The target is acylphosphatase from Actinomycetes.

Target sequence: MIRVRAVVTGTVQGVGFRYATYREAQRLGLAGLVRNQADGGVEVEAEGDADAVGQLVTWLKAGPAHARVRQVRVSGREPRGDTGFEVEGDT

Starting nanobody, numbered sequentially along its chain: EVQLVESGGGLVQPGGSLTLSCAASGFTFSANAMAWYRQAPGKKRELVAYILKTGLGVYMKSVKGRFTISRDNAKNSVYLQMNSLRAEDTAVYYCAALRSRKLGDYWGQGTLVTVSS

Predicted complex (target, then binder):
Amino acid sequence: MIRVRAVVTGTVQGVGFRYATYREAQRLGLAGLVRNQADGGVEVEAEGDADAVGQLVTWLKAGPAHARVRQVRVSGREPRGDTGFEVEGDT
Amino acid sequence: EVQLVESGGGLVQPGGSLTLSCAASGFTFSANAMAWYRQAPGKKRELVAYILKTGLGVYMKSVKGRFTISRDNAKNSVYLQMNSLRAEDTAVYYCAALRSRKLGDYWGQGTLVTVSS
């Protein structure tokens, strides 16, 4: 069980990024959250099995159709015991 | 039989550097994330850093910027470069192979790092 925080930059808001991340996290069995940042980025926290987390990080480097991902910056976090994956509001 | 064998521990002065190594056998090394944990006397074992099978290193806040994790799949080895060592880094350092929650992780026996004047 590991947890990461990933900050995704580029043309990543307004392109369905948060919903696509939620769907991918559900498919991988991951808990955590995704939200937009005020500077135009998308913040993701995900926890679960290391292989599943790694697959999500790889997926974030591409994102959904119409997204243009410039960078994914990843740092470690302590697992929190989240039970689901949440999409936070636009604001 | 799975083996993870740590080496490179020792006594070092504050501000010094050490490189830890972990040699792995008995499982498919390249298919696993690898981790370093540490346990100081009287404390719980804590995660230090891990490296995904893609080669991406992920660091806990206490060591980010000072430690670097790397792997060499050809040698079935994972490394921890420790720079700017502090007294609070004194611990037994354990190598681990991270697997699914159902399978449990593999663990080494540890190598002692002492940071002292």

Every structure and binding outcome described here is a computed prediction, not a measurement.

The first trial makes the change Arg101→Ser, which is predicted to be neutral for binding. In the binder's CDR3 loop, Arg101 rests against target Met1 and forms both a salt bridge and a backbone hydrogen bond with target Asp49. Serine keeps only the backbone bond, which suggests that the long, charged side chain adds little here. The starting design remains the parent sequence, the best design so far and the basis of the next trial.

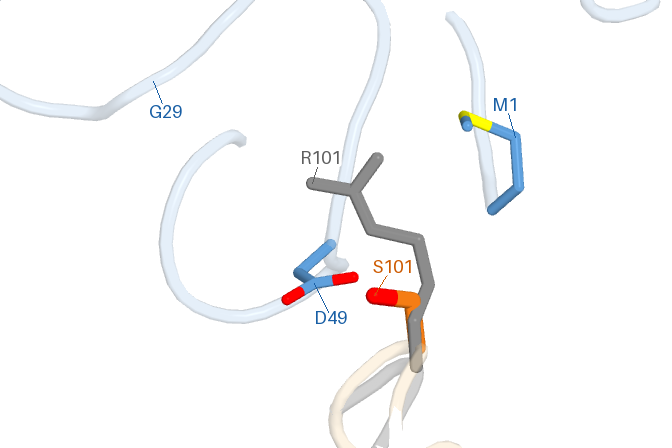
Arg101→Ser, with the old side chain in gray, the new one in orange, and target Met1, Gly29 and Asp49 in blue. Each close-up shows one of several predicted models, with close polar atoms joined by dashes; a bond that most other predictions lack is treated as absent in the text.

The Leu52→Tyr + Val58→Ser variant is predicted to bind far less avidly than the parent sequence. Both positions lie in CDR2, where Leu52 grazes target Ile2, Ala50 and Gly54, and Val58 lies against Val74 and Ser75 on a target strand. The variant cannot be placed reliably on the target, so its contacts offer no explanation, and neither change can be singled out.

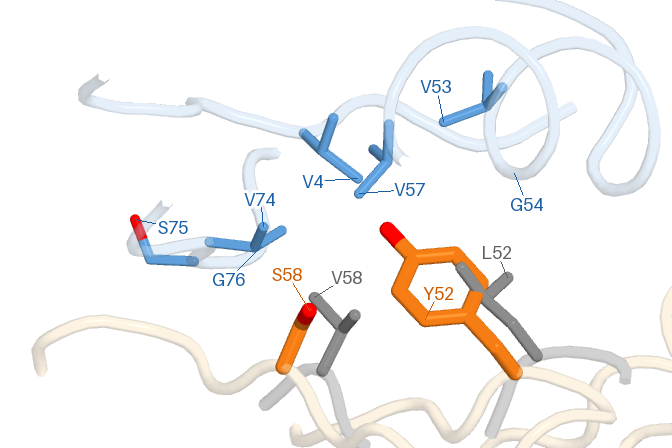
Leu52→Tyr + Val58→Ser, with target Val53, Gly54, Val74 and Ser75.

With Tyr50→Trp included, the binder is expected to track the parent sequence closely. Tyr50, in CDR2, contacts target Ile2 and Val4 and hydrogen-bonds to the backbone of target Arg3. Tryptophan gives up that bond but also reaches target Val53, while binder Leu52 settles against target Gly54. The added packing may offset the lost bond, and the change is not kept.

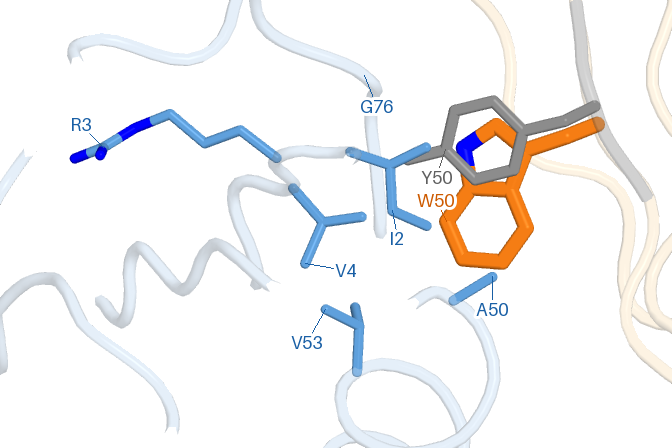
Tyr50→Trp, with target Ile2, Arg3, Val4 and Val53.

Relative to the parent sequence, Leu56→Tyr + Arg101→Asn gives much weaker predicted binding. The changes replace a CDR2 leucine that touches target Val74 and the arginine paired with target Asp49, and no dependable model of the complex results. Since position 101 tolerates serine, suspicion falls on the bulky tyrosine, although asparagine is not tested alone.

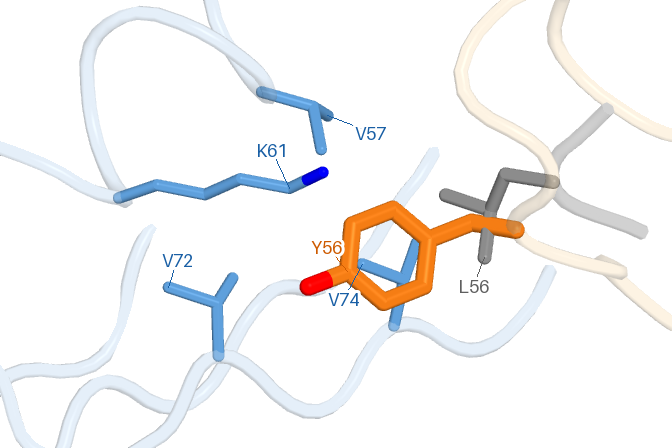
Leu56→Tyr, with target Val57, Lys61, Val72 and Val74.

In the predictions, Leu52→Phe + Leu103→Arg appears to boost binding. Where leucine made only glancing contact, Phe52 packs against target Ile2 and against Val53 and Gly54 on the target helix. Position 103, in CDR3, has no stable contact before or after. A flat ring lying over the space beside a glycine is a plausible source of the gain, but the trial does not separate the two changes. Both enter the parent sequence.

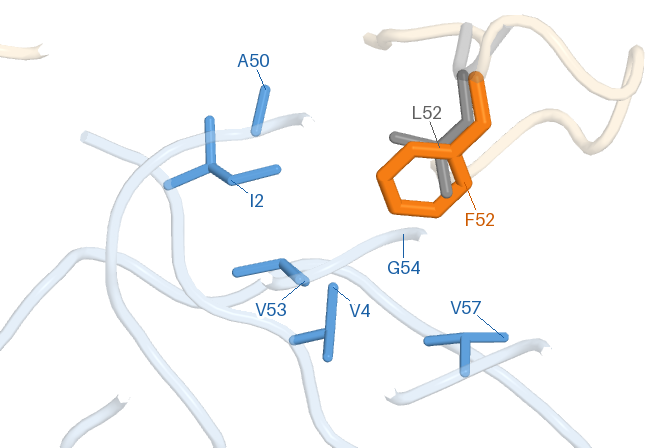
Leu52→Phe, with target Ile2, Ala50, Val53 and Gly54.

The Leu56→Phe variant is expected to bind less avidly than the new parent sequence. Leu56 now only brushes target Val57 and Val74, whereas phenylalanine presses on both and on target Lys61. Binder Lys64 also gains a hydrogen bond to the backbone of target Val74. These added contacts do not explain the decline, and leucine stays.

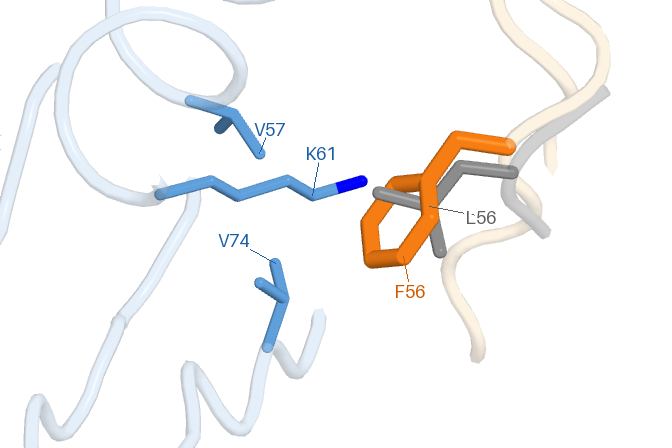
Leu56→Phe, with target Val57, Lys61 and Val74.

When it carries Tyr50→Val, the binder is predicted to outbind the parent sequence by a wide margin. In this parent, Tyr50 touches target Ile2 and Val4 but no longer bonds to Arg3. Valine touches only Ile2, and binder Glu46 comes close to the like-charged target Glu78, so the contacts do not account for the gain. One possibility is that a tyrosine without its hydrogen bond fits poorly here. Val50 is carried forward.

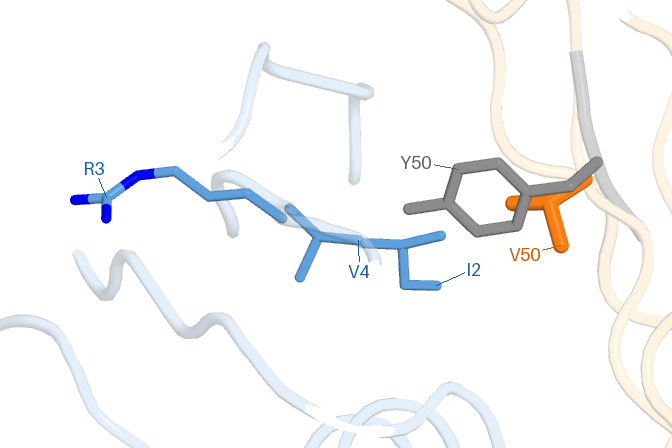
Tyr50→Val, with target Ile2, Arg3 and Val4.

Compared with the parent sequence, Val58→His + Tyr59→Ala is predicted to bind far worse. In the parent, Val58 sits on target Val74 and Ser75, while its CDR2 neighbour Tyr59 makes a backbone-to-backbone hydrogen bond with target Gly76. The variant finds no convincing position on the target. Alanine could in principle make the same bond, but either new side chain might disturb how this segment lines up with the target strand.

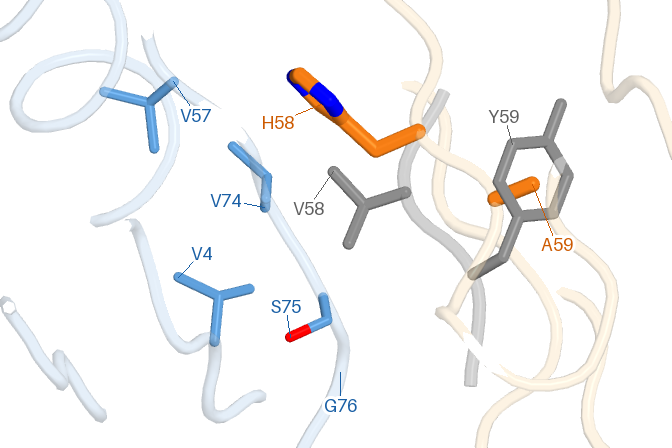
Val58→His + Tyr59→Ala, with target Val74, Ser75 and Gly76.

As modelled, Val50→Trp + Ser100→Asn appears to strengthen binding. Trp50 keeps the contact with target Ile2 and adds Val4 and Gly76, spanning two target strands, while CDR3 position 100 only skims target Asp49 with either residue. The broad indole ring is the likelier contributor, though it is not isolated here and brought no gain over tyrosine in the starting design. Both changes join the parent sequence.

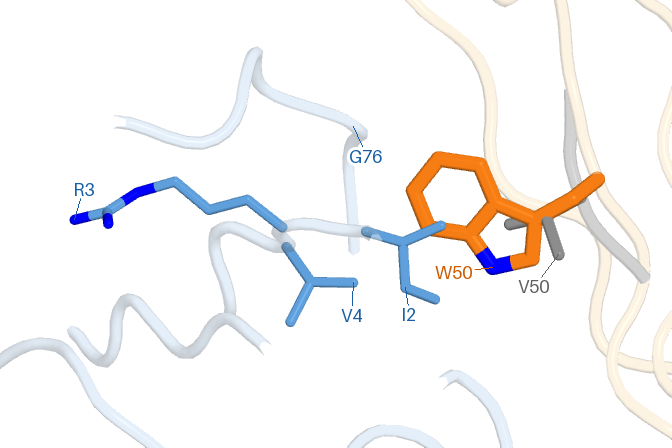
Val50→Trp, with target Ile2, Arg3, Val4 and Gly76.

The Lys53→Asn + Asn100→Gln variant is predicted to bind less tightly than the parent sequence. Lys53, in CDR2, forms a salt bridge with Asp51 on the target helix, whereas asparagine makes no lasting contact. Position 100 shifts its faint contact from target Asp49 to Asp51, and binder Arg101 loses its salt bridge to Asp49. Poorer charge pairing with this acidic patch is a reasonable explanation.

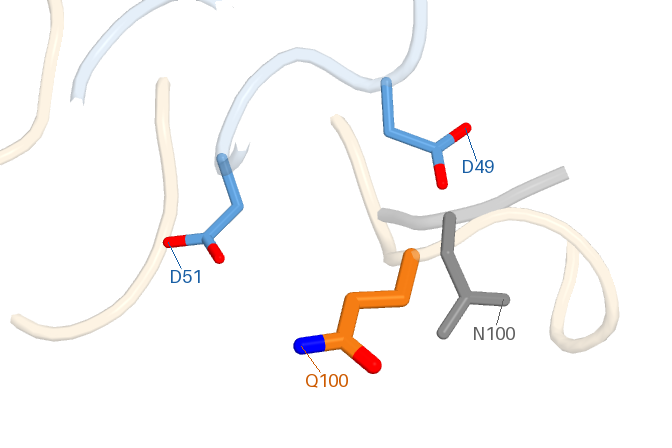
Asn100→Gln, with target Asp49 and Asp51.

With Trp50→Leu in place, the binder is expected to underperform the parent sequence. Leucine retains target Ile2 but loses Val4 and Gly76, and closer contact between binder Asn100 and target Asp49 evidently does not compensate. This single change supports the idea that the reach of tryptophan is useful in the present background.

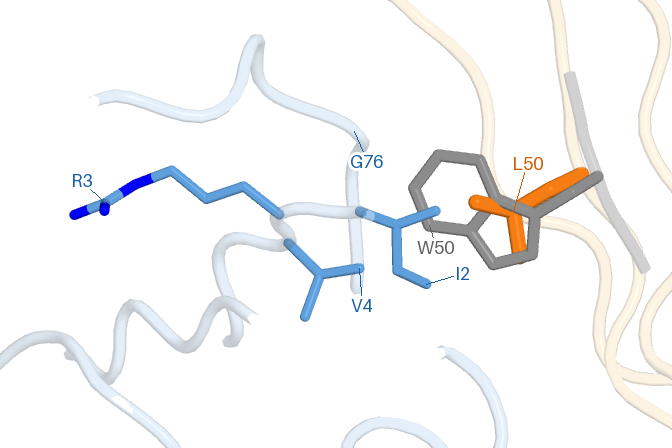
Trp50→Leu, with target Ile2, Arg3, Val4 and Gly76.

Relative to the parent sequence, Thr54→Ser leaves predicted binding about the same. This CDR2 threonine makes marginal contact with target Thr58, and serine, smaller by a methyl group, has no consistent partner. The methyl group seems to matter little, and the parent sequence is retained.

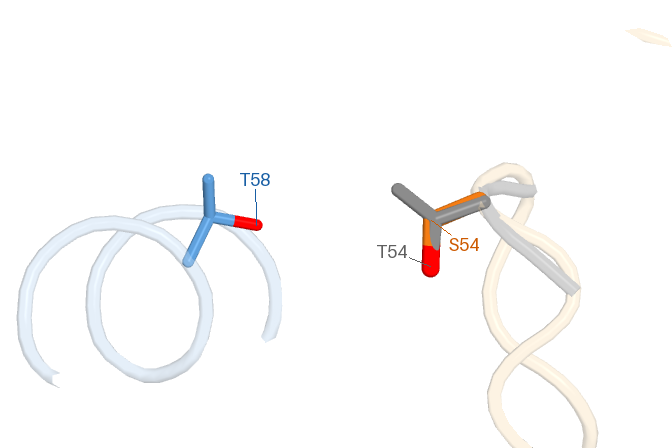
Thr54→Ser, with target Thr58.

By prediction, Val58→Lys + Arg101→Lys severely compromises binding. The parent's Val58 contacts target Val74 and Ser75, and its Arg101 contacts target Met1 and Asp49, but the variant yields no trustworthy complex for comparison. The change at 101 conserves charge, so the more probable cause is a long, charged side chain replacing the compact, nonpolar valine.

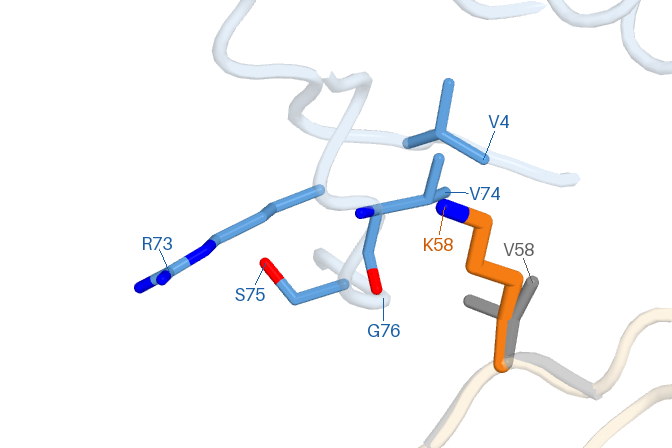
Val58→Lys, laid onto the parent's pose, with target Val4, Arg73, Val74 and Ser75.

The Trp50→Met + Val58→Asn variant is expected to bind much less avidly than the parent sequence. It removes the ring that covers target Ile2, Val4 and Gly76 and puts a polar amide at the position facing target Val74. Its placement is too uncertain for contacts to be read, but weakening two hydrophobic patches at once could explain the result.

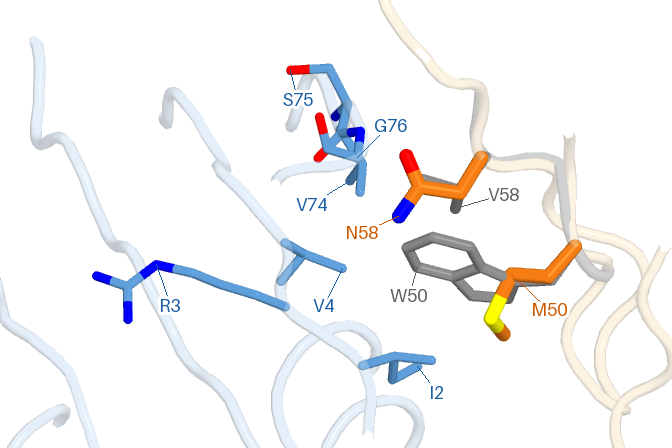
Trp50→Met + Val58→Asn, laid onto the parent's pose, with target Ile2, Val4, Val74 and Gly76.

When Val58→Met + Asn100→Arg is included, the binder is predicted to fall far short of the parent sequence. Met58 still contacts target Val74 and Ser75, and Arg100, like asparagine, hardly engages target Asp49. The losses lie elsewhere: binder Tyr59 loses its backbone bond to target Gly76, framework Met60 loses its contact with that glycine, and binder Arg101 loses its salt bridge. The longer methionine may prop the two backbones apart, although Arg100 could share responsibility.

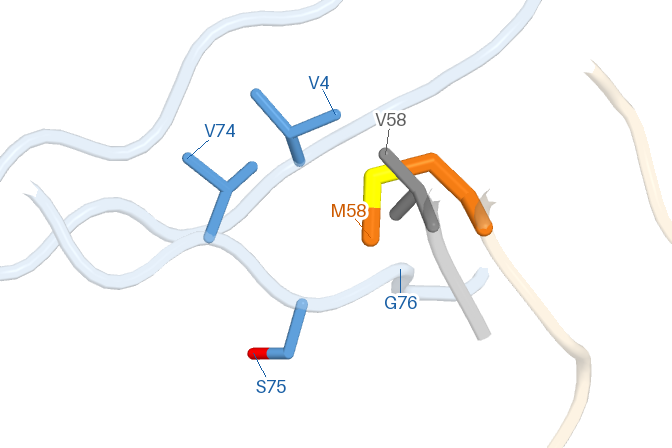
Val58→Met, with target Val4, Val74, Ser75 and Gly76.

Against the parent sequence, Trp50→Tyr + Arg101→Ser is computed to bind far worse. Tyrosine keeps target Ile2 and Val4 and bonds to the Arg3 backbone, but loses Gly76. Serine hydrogen-bonds to target Asp49, but gives up the salt bridge and the packing against Met1 and Asp49. Exchanges between these same residues were individually neutral in the starting design, so their effect seems to depend on the background or on being combined.

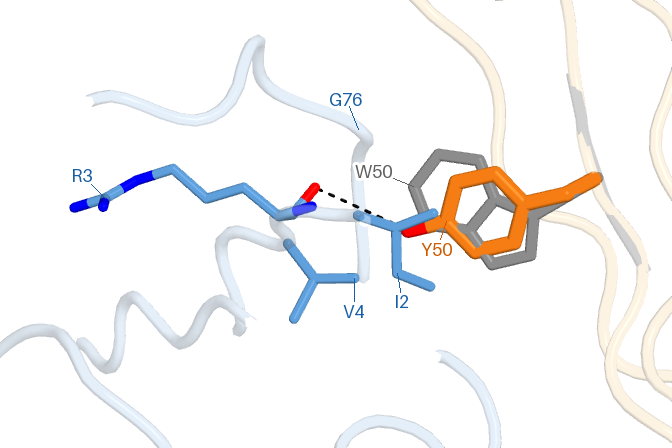
Trp50→Tyr, with target Ile2, Arg3, Val4 and Gly76.

In the predictions, Trp50→Val + Tyr59→His appears to weaken binding greatly. Valine reaches only target Ile2, and binder Phe52 loses its contact with target Val53, while His59 preserves the backbone bond to target Gly76. Thinner hydrophobic packing at positions 50 and 52 may be responsible, but a role for the Tyr59 side chain cannot be excluded.

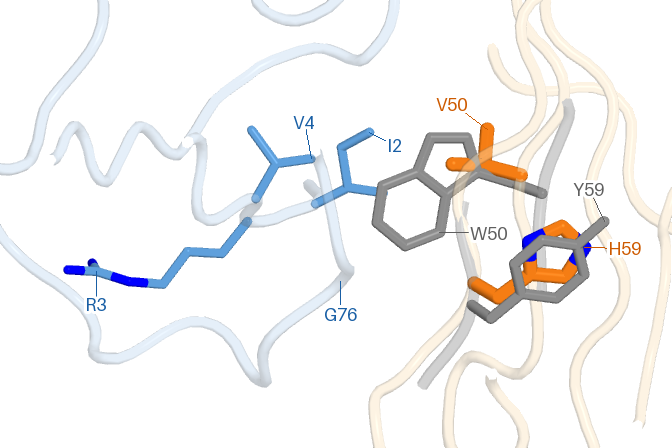
Trp50→Val + Tyr59→His, with target Ile2, Arg3, Val4 and Gly76.

The Lys53→Tyr + Arg101→Lys variant is predicted to bind less avidly than the parent sequence. Tyr53 trades the salt bridge with target Asp51 for a light touch on target Gln55. Lys101 keeps only the backbone bond to target Asp49, against which binder Asn100 now packs. Neither target aspartate retains its salt bridge, which may underlie the decline.

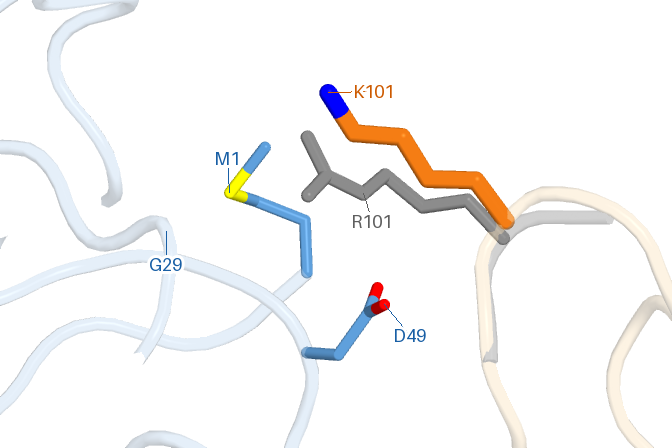
Arg101→Lys in the double variant, with target Met1, Gly29 and Asp49.

With Arg101→Lys alone, the binder is expected to stay level with the parent sequence. Lysine again loses arginine's packing and salt bridge while keeping the backbone bond to target Asp49, and binder Asn100 again moves against that aspartate. Since this rearrangement costs little, the preceding decline probably stems from Lys53→Tyr. The parent sequence is unchanged.

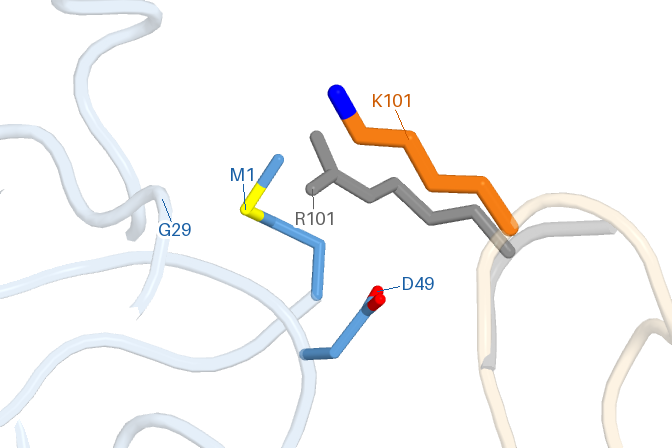
Arg101→Lys alone, with target Met1, Gly29 and Asp49.

The best design overall differs from the starting nanobody by Tyr50→Trp + Leu52→Phe + Ser100→Asn + Leu103→Arg. It is predicted to bind far better than the start, and its interface is modelled with confidence.

Final sequence: EVQLVESGGGLVQPGGSLTLSCAASGFTFSANAMAWYRQAPGKKRELVAWIFKTGLGVYMKSVKGRFTISRDNAKNSVYLQMNSLRAEDTAVYYCAALRNRKRGDYWGQGTLVTVSS

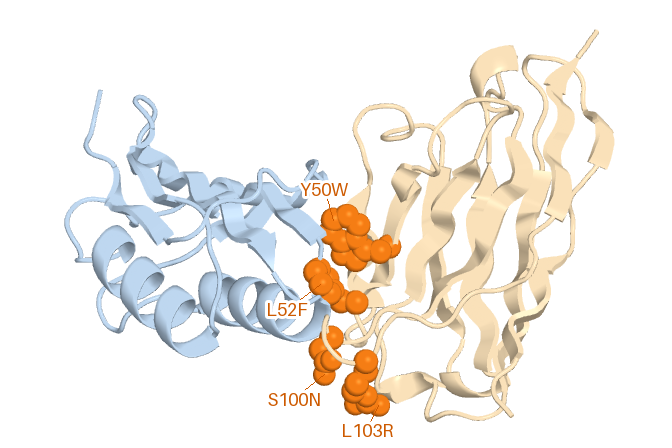
The final complex, with the target in pale blue, the binder in pale orange, and the side chains that differ from the start as orange spheres.

Against this target, the predictions favor an interface carried mainly by hydrophobic residues of CDR2. Tryptophan at binder position 50 spans target Ile2, Val4 and Gly76, and phenylalanine at 52 covers target Ile2, Val53 and Gly54. Size alone is no guide at position 50, since valine ranks well above tyrosine once Phe52 and Arg103 are present. Along the target strand, the favored arrangement is a compact valine at 58, next to the backbone bond from Tyr59 to target Gly76. Binder Met60, against target Gly76 to Glu78, and binder Leu98, against target Ala50, extend the interface, though neither is varied.

At the acidic patch, the predictions favor a positively charged lysine at 53, paired with target Asp51. Position 101 is more permissive, accepting serine or lysine as single changes that preserve its backbone bond to target Asp49. Asn100 and Arg103 make little or no contact and have no demonstrated benefit of their own. The predictions argue against an aromatic ring at 56, removing the charge at 53, and replacing Trp50 in the final background. They also argue against replacing Val58: each substitute tried comes with a second change, but every such variant is predicted to bind far worse.